The target was a sigma factor-like helix-turn-helix DNA-binding protein from Microbacteriaceae.

Target sequence: MTYTSRAHREGNWWIVQNDQFPGAISQVRRLDLAADAQREAIAFVAEVDQDEVTVVIRAELEPALARSLEEAAALRAEAEAKEARALSLRRAIAVSLKDDGLTLRDIAVVLGVSYQRVHQLVHEGEPALAAS

Starting nanobody, numbered sequentially along the chain: QWQLVESGGGLVQAGGSLRLSCTASGFTLSDFLLGWYRQTAGNEREWVAFITGIGRTIYADSVKGRFTISRDNAKNTVYLQMNSLKPEDTAVYYCAARGYDRGRHSWGQGTPVTVSS

Predicted starting complex, target first:
Amino acid sequence: MTYTSRAHREGNWWIVQNDQFPGAISQVRRLDLAADAQREAIAFVAEVDQDEVTVVIRAELEPALARSLEEAAALRAEAEAKEARALSLRRAIAVSLKDDGLTLRDIAVVLGVSYQRVHQLVHEGEPALAAS
Amino acid sequence: QWQLVESGGGLVQAGGSLRLSCTASGFTLSDFLLGWYRQTAGNEREWVAFITGIGRTIYADSVKGRFTISRDNAKNTVYLQMNSLKPEDTAVYYCAARGYDRGRHSWGQGTPVTVSS
Repeated sequence: MTYTSRAHREGNWWIVQNDQFPGAISQVRRLDLAADAQREAIAFVAEVDQDEVTVVIRAELEPALARSLEEAAALRAEAEAKEARALSLRRAIAVSLKDDGLTLRDIAVVLGVSYQRVHQLVHEGEPALAAS
Repeated sequence: QWQLVESGGGLVQAGGSLRLSCTASGFTLSDFLLGWYRQTAGNEREWVAFITGIGRTIYADSVKGRFTISRDNAKNTVYLQMNSLKPEDTAVYYCAARGYDRGRHSWGQGTPVTVSS
């Protein structure tokens, strides 16, 4: 079961409280300790085994910083998707040109990549796994 | 070696007051998140109140305005002042301390509180 906990800074401490079980409250000095502390607290309050608890820690940030963090993550995901699409197009082009009788060295010039890279594109043939 | 000992429970009439105490031995409470839970027979644990290491208090809606949590670090003790008690406050009250270094917590053995009509 996946639980969500929110952490806010208070003096030299992080106070962490679970959204599903508000009685699961933890105090840690470092945010990286919050997940383990919350797993134990959630297990205790919910009366389940700790190994059944998966918890996501969300630090409460100033709104502008939170928005910037989300934007950076979204841009990274978009770049990864675009890179995967570009690879698929280049593989398709390489295969098509080879079928038309171009040498791998011809194809390398067309694609602007090394001969070894063209060889990989044509001979591996396997599609990249969809990004999750 | 770590122990929490609750005291101050008992029988009280509705509208009355009790003060619960919880004293730690084997460790110092000063940086712990301290709190109280309560439990009636056959029911889940219900959180009541917590106090942070720097003194911020957090209350369950069912007790807000009636109960006050406080700490005395010099006496290594946390208190729960319970005013305007109702029959539904009847429970065994447990003190809890949650530590800095792994989310480890300690429970007391509980102190029973009975509020009669």

All structures and binding changes described here were computed predictions, not experimental observations.

## Trial 1: Arg56

The short version for asparagine in place of the binder's Arg56: likely better binding. In CDR2, the arginine had formed a salt bridge with target Glu10 and a hydrogen bond with target His8. Asparagine gave up both, but stayed against Glu10 and hydrogen-bonded to it, while binder Arg45 gained contact with target Glu47. A short amide may have met Glu10 at less cost in flexibility than a long arginine. This variant became the working design.

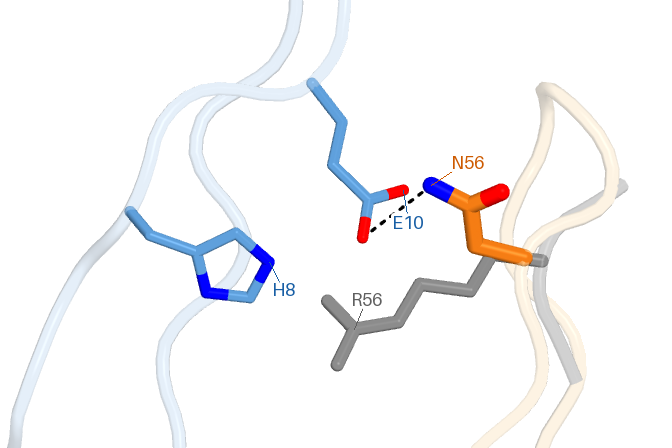
Asparagine (orange, new) in place of Arg56 (gray, old), with target residues His8 and Glu10 in blue. The close-ups each come from a single predicted structure, whose polar contacts are dashed; only those that persist from model to model count as bonds in the text.

## Trial 2: His105

With methionine in place of His105 in CDR3, the binder's engagement with the target was likely to be preserved. Both side chains rested against target Phe44, so a more hydrophobic partner for that ring apparently added little. Binder Asp101 gained a backbone hydrogen bond with target Gln27, while binder Leu33 and Arg45 lost contact with target Gln27 and Glu47, respectively. The substitution was not kept.

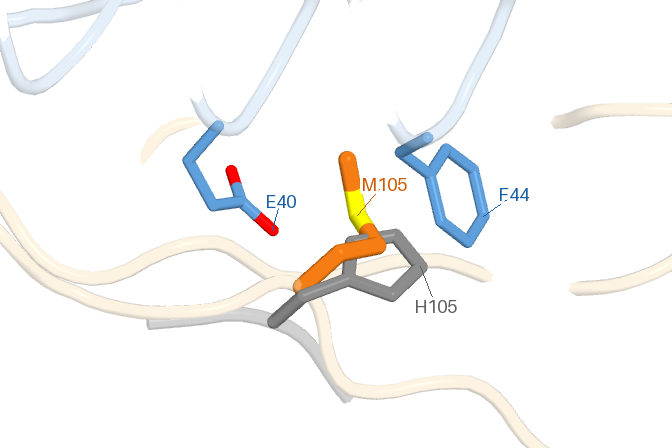
Methionine in place of His105, with target Glu40 and Phe44.

## Trial 3: Phe50

When methionine was introduced in place of Phe50 in the working design, predicted binding was weakened. Either residue at this CDR2 position lay against target Ile25, and binder His105 even gained contact with target Glu40. The contacts did not explain the loss, although a rigid ring may have covered Ile25 better than a flexible chain. Phe50 stayed.

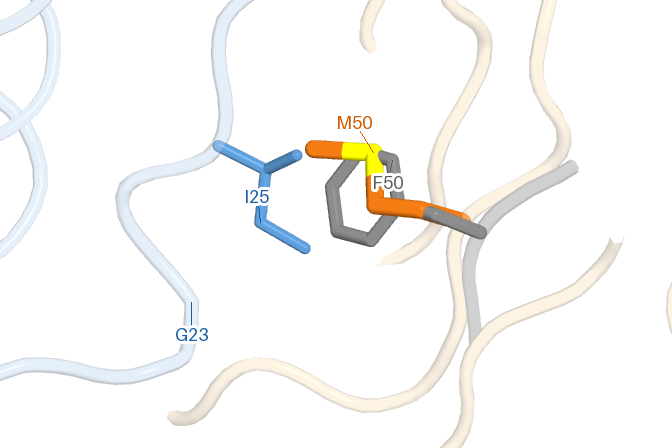
Methionine in place of Phe50, with target Gly23 and Ile25.

## Trial 4: Asp101

Compared with the working design, the variant with isoleucine in place of Asp101 ranked lower for predicted binding. This CDR3 aspartate had leaned on Arg29, in a target loop, and hydrogen-bonded to its backbone. Isoleucine, whose side chain cannot form hydrogen bonds, found no lasting contact, and binder Arg45 parted from target Glu47. Loss of a polar anchor was the probable cause, and Asp101 was retained.

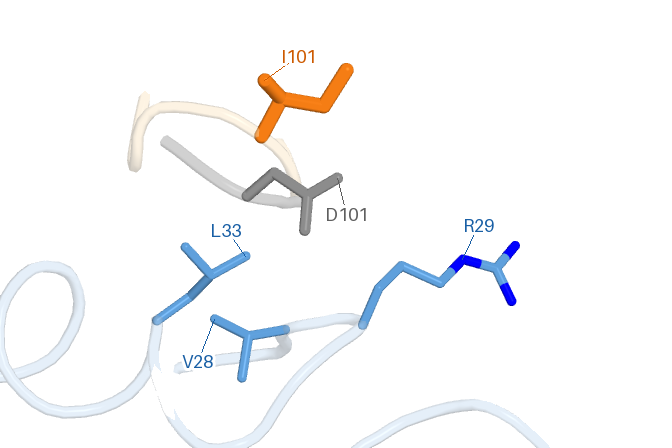
Isoleucine in place of Asp101, with target Val28, Arg29 and Leu33.

## Trial 5: Gly53

Glutamate in place of Gly53 was predicted to render the nanobody a far weaker binder than the working design. The backbone of this CDR2 glycine had hydrogen-bonded to Gln27, on a target strand. The variant could not be placed reliably on the target, so its contacts were unknown. Glycine fits tight spaces and adopts backbone angles that other residues resist, and either property could have mattered. Gly53 remained.

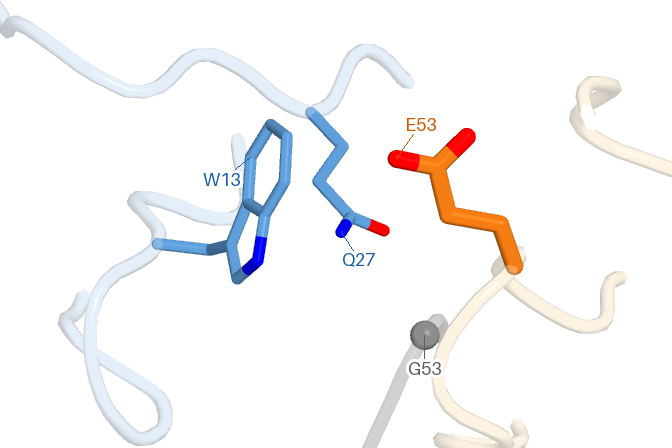
Glutamate in place of Gly53, with target Trp13 and Gln27.

## Trial 6: Tyr100 and His105

Introduced together into CDR3, glycine in place of Tyr100 and serine in place of His105 improved predicted binding. The tyrosine had rested on target Trp13, which glycine only grazed. At position 105, histidine's contact with target Phe44 gave way to a serine that sat against target Glu40 and hydrogen-bonded to it. A hydroxyl suits a carboxylate, and glycine may have let the loop settle differently, but neither substitution was tested alone, so the credit could not be divided. Both entered the working design.

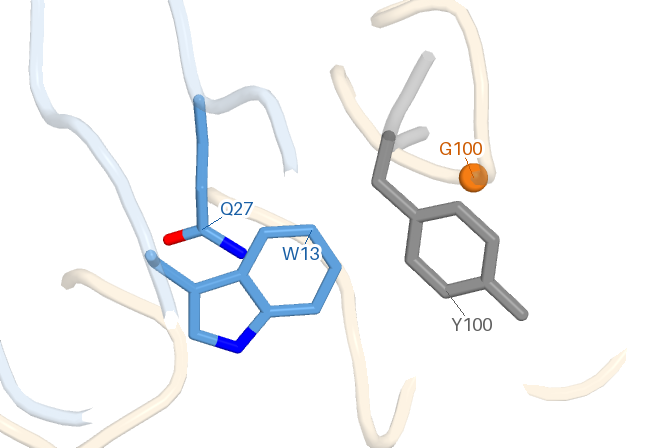
Glycine in place of Tyr100, with target Trp13 and Gln27.

## Trial 7: Gly99

In brief, alanine in place of Gly99 likely meant worse binding. This CDR3 glycine had only brushed target Gln27, and alanine made no consistent contact. Next door, binder Arg98 lost its hydrogen bond to the backbone of target Ile25. This suggested that even a methyl group could disturb the loop, and that a residue could matter by positioning its neighbors. Gly99 was kept.

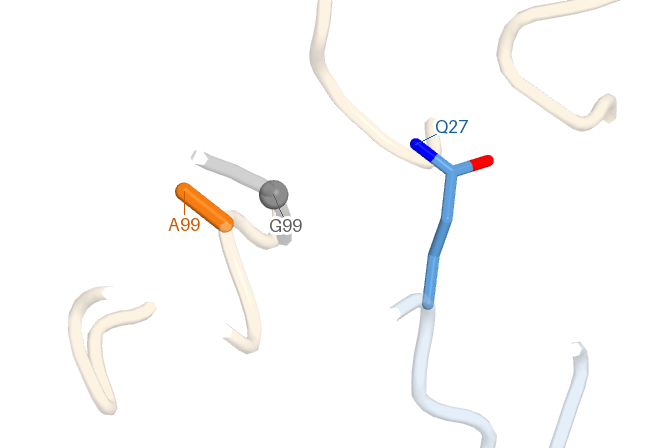
Alanine in place of Gly99, with target Gln27.

## Trial 8: Arg98

With glutamine in place of Arg98, engagement with the target was likely to be severely impaired. From CDR3, the arginine had spanned a target strand and helix, hydrogen-bonding to the Ile25 backbone and lying against Ala41. Glutamine made only glancing contact with target Gly23, Ile25, Ala41 and Phe44, and the binder's framework residues Tyr37 and Arg45 lost their hold on Phe44. A shorter polar side chain seemed poorly matched to this largely nonpolar patch, and it was not adopted.

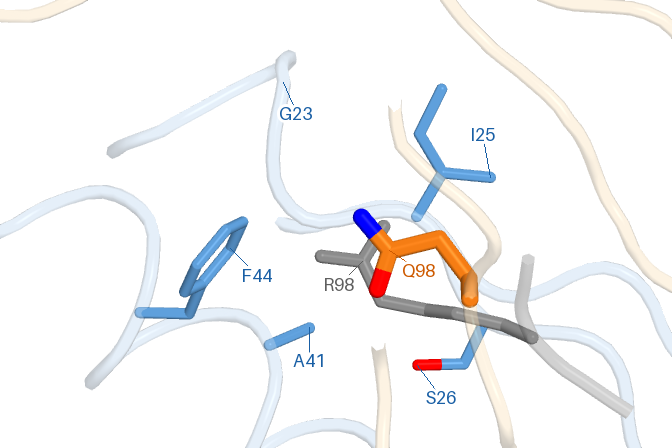
Glutamine in place of Arg98, with target Gly23, Ile25, Ala41 and Phe44.

## Trial 9: Arg98

When tyrosine was put in place of Arg98, modelled binding was greatly weakened. Arginine's contacts with target Ile25 and Ala41 disappeared, and the ring only skimmed target Phe44. Binder Tyr37 and Trp47 also lost contact with target Val45 and Ile25, respectively. New links from binder Phe50 to target Gly23, and between the backbones of binder Gly100 and target Gln27, did not compensate. The rigid ring was perhaps the wrong shape for the site, and the working design stood.

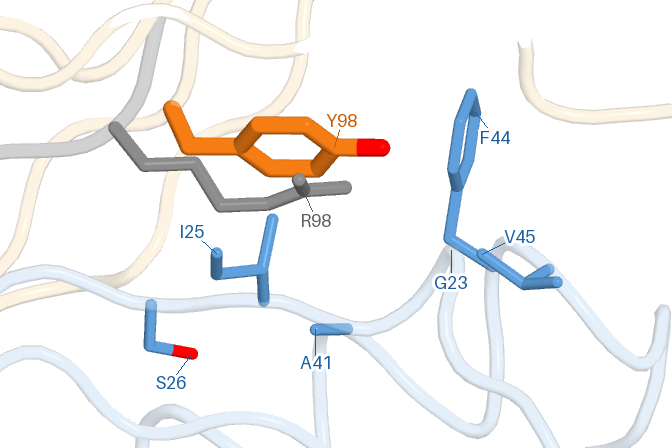
Tyrosine in place of Arg98, with target Ile25, Ala41, Phe44 and Val45.

## Trial 10: Phe32

Set against the working design, the variant with tyrosine in place of Phe32 ranked about equally for predicted binding. Both rings at this CDR1 position made only faint contact with target Gln27, so the added hydroxyl apparently found little to do. Phe32 was left in place.

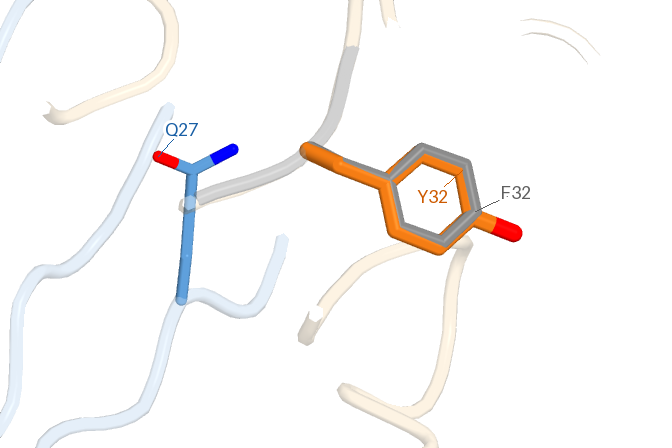
Tyrosine in place of Phe32, with target Gln27.

## Trial 11: Gly53 and Gly99

Tyrosine in place of Gly53, together with alanine in place of Gly99, was expected to make binding far weaker than in the working design. Tyrosine reached target Trp13 but lacked glycine's backbone hydrogen bond to target Gln27, and alanine again had no stable contact. Binder Asp31 lost target Trp13 and binder Tyr37 lost target Phe44, although binder Ser105 met Phe44 and binder Arg45 formed a salt bridge with target Glu47. Alanine alone had done less harm, so the tyrosine probably added to the damage. Neither was kept.

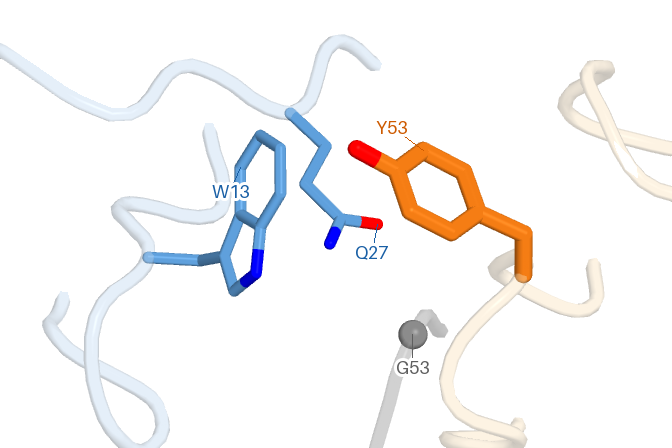
Tyrosine in place of Gly53, with target Trp13 and Gln27.

## Trial 12: Asn56

Introduced into this binder, leucine in place of Asn56 sharply impaired computed binding. Leucine still touched target Glu10 but could not hydrogen-bond to it, and a new salt bridge between binder Asp31 and target Arg29 did not make up the difference. Since leucine and asparagine are similar in size, the result pointed to a need for a polar partner beside the carboxylate. Asn56 stayed.

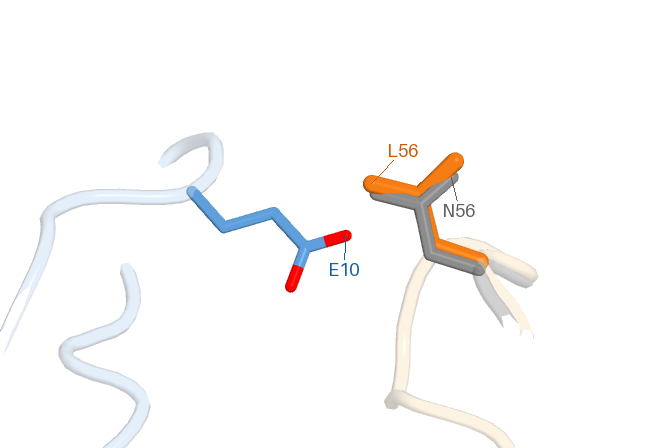
Leucine in place of Asn56, with target Glu10.

## Trial 13: Ile54 and Gly99

The short version for glutamine in place of Ile54 with phenylalanine in place of Gly99: likely worse binding. In CDR2, glutamine lay against target Glu10 as isoleucine had, while phenylalanine lost glycine's light touch on target Gln27 and found no steady partner. Binder Arg98 gained a salt bridge with target Glu40 and binder Asp101 reached target Leu33, but binder Asp31 left target Trp13. The earlier alanine result made position 99 a plausible cause, though the effects were not separated. The pair was dropped.

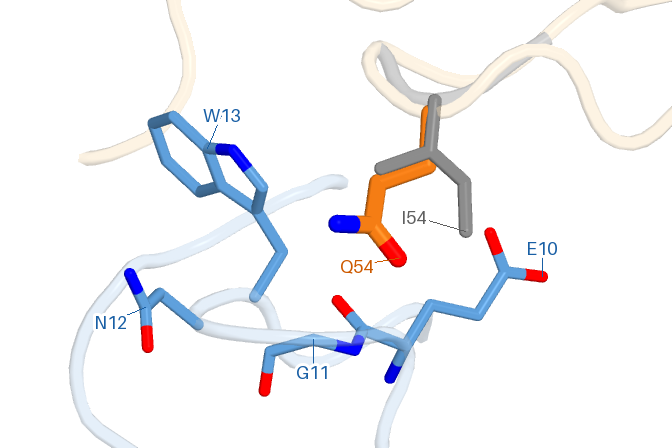
Glutamine in place of Ile54, with target Glu10, Gly11, Asn12 and Trp13.

## Trial 14: Gly53

With arginine in place of Gly53, the binder's engagement was predicted to be greatly impaired. The backbone hydrogen bond to target Gln27 survived, and arginine met target Trp13 as binder Asp31 lost it. Binder Arg98 traded its bond to the target's Ile25 backbone for a salt bridge with Glu40, and binder Arg45 lost target Glu47. Variants with acidic, aromatic and basic residues here had all fared badly, suggesting a problem of space or backbone shape rather than charge. Gly53 was retained.

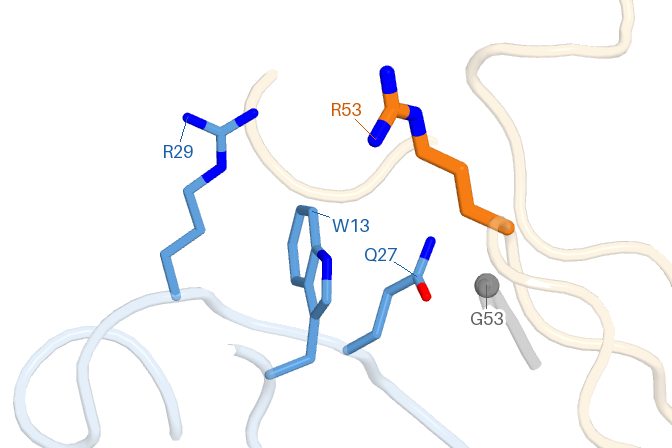
Arginine in place of Gly53, with target Trp13, Gln27 and Arg29.

## Trial 15: Arg98

When leucine was introduced in place of Arg98, predicted binding improved. Leucine gave up arginine's contacts with target Ile25 and Ala41 and settled against target Phe44. Binder Asp101 gained a backbone-to-backbone hydrogen bond with target Gln27 and contact with target Val28, and binder Phe50 reached target Gly23.

Binder Tyr37 and Arg45 lost Phe44, just as they had with glutamine, so those losses alone could not explain either outcome. More plausibly, a compact hydrophobic side chain fitted against the ring in a way that glutamine and tyrosine did not. Leucine was carried forward.

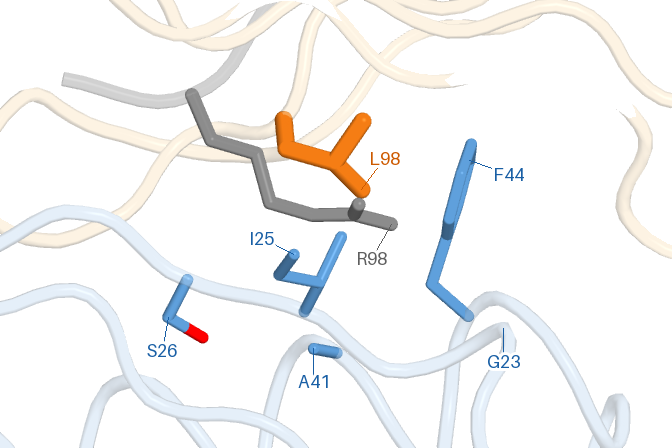
Leucine in place of Arg98, with target Ile25, Ala41 and Phe44.

## What the predictions favored

The best design of the series combined Asn56, Leu98, Gly100 and Ser105. It ranked far above the start for predicted binding, with moderate confidence in its modelled interface.

Final sequence: QWQLVESGGGLVQAGGSLRLSCTASGFTLSDFLLGWYRQTAGNEREWVAFITGIGNTIYADSVKGRFTISRDNAKNTVYLQMNSLKPEDTAVYYCAALGGDRGRSSWGQGTPVTVSS

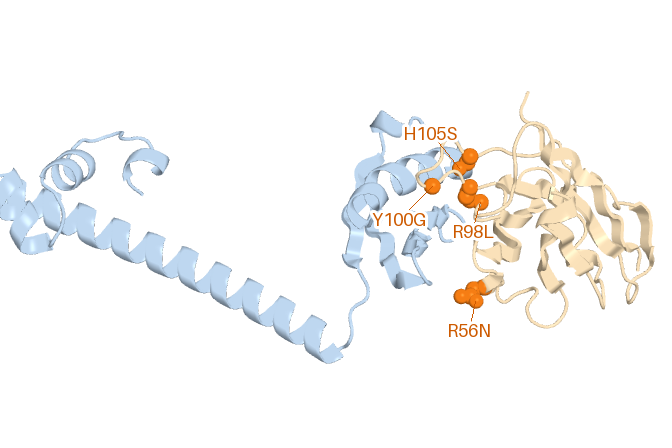
The final complex, with the target in pale blue, the binder in pale orange and side chains that differ from the start as orange spheres.

The predictions favored a binder that covered the target's nonpolar surfaces with well-fitted hydrophobic side chains. Binder Leu33, Tyr37, Trp47 and Phe50 gathered around target Gly23 and Ile25, while binder Ala96, Leu98 and Trp107 met target Phe44. Shape appeared to matter, since phenylalanine outranked methionine at position 50 and leucine outranked arginine, glutamine and tyrosine at 98.

Around these patches, the favored design supplied short polar side chains: Thr52 and Asn56 for target Glu10, Asp101 for the backbone of target Arg29, and Ser105, which arrived together with Gly100, for target Glu40. The binder's backbone at positions 31, 53 and 101 held target Gln27. The predictions argued for keeping glycine at 53 and 99, and for avoiding hydrophobic replacements for the hydrogen-bonding residues at 56 and 101.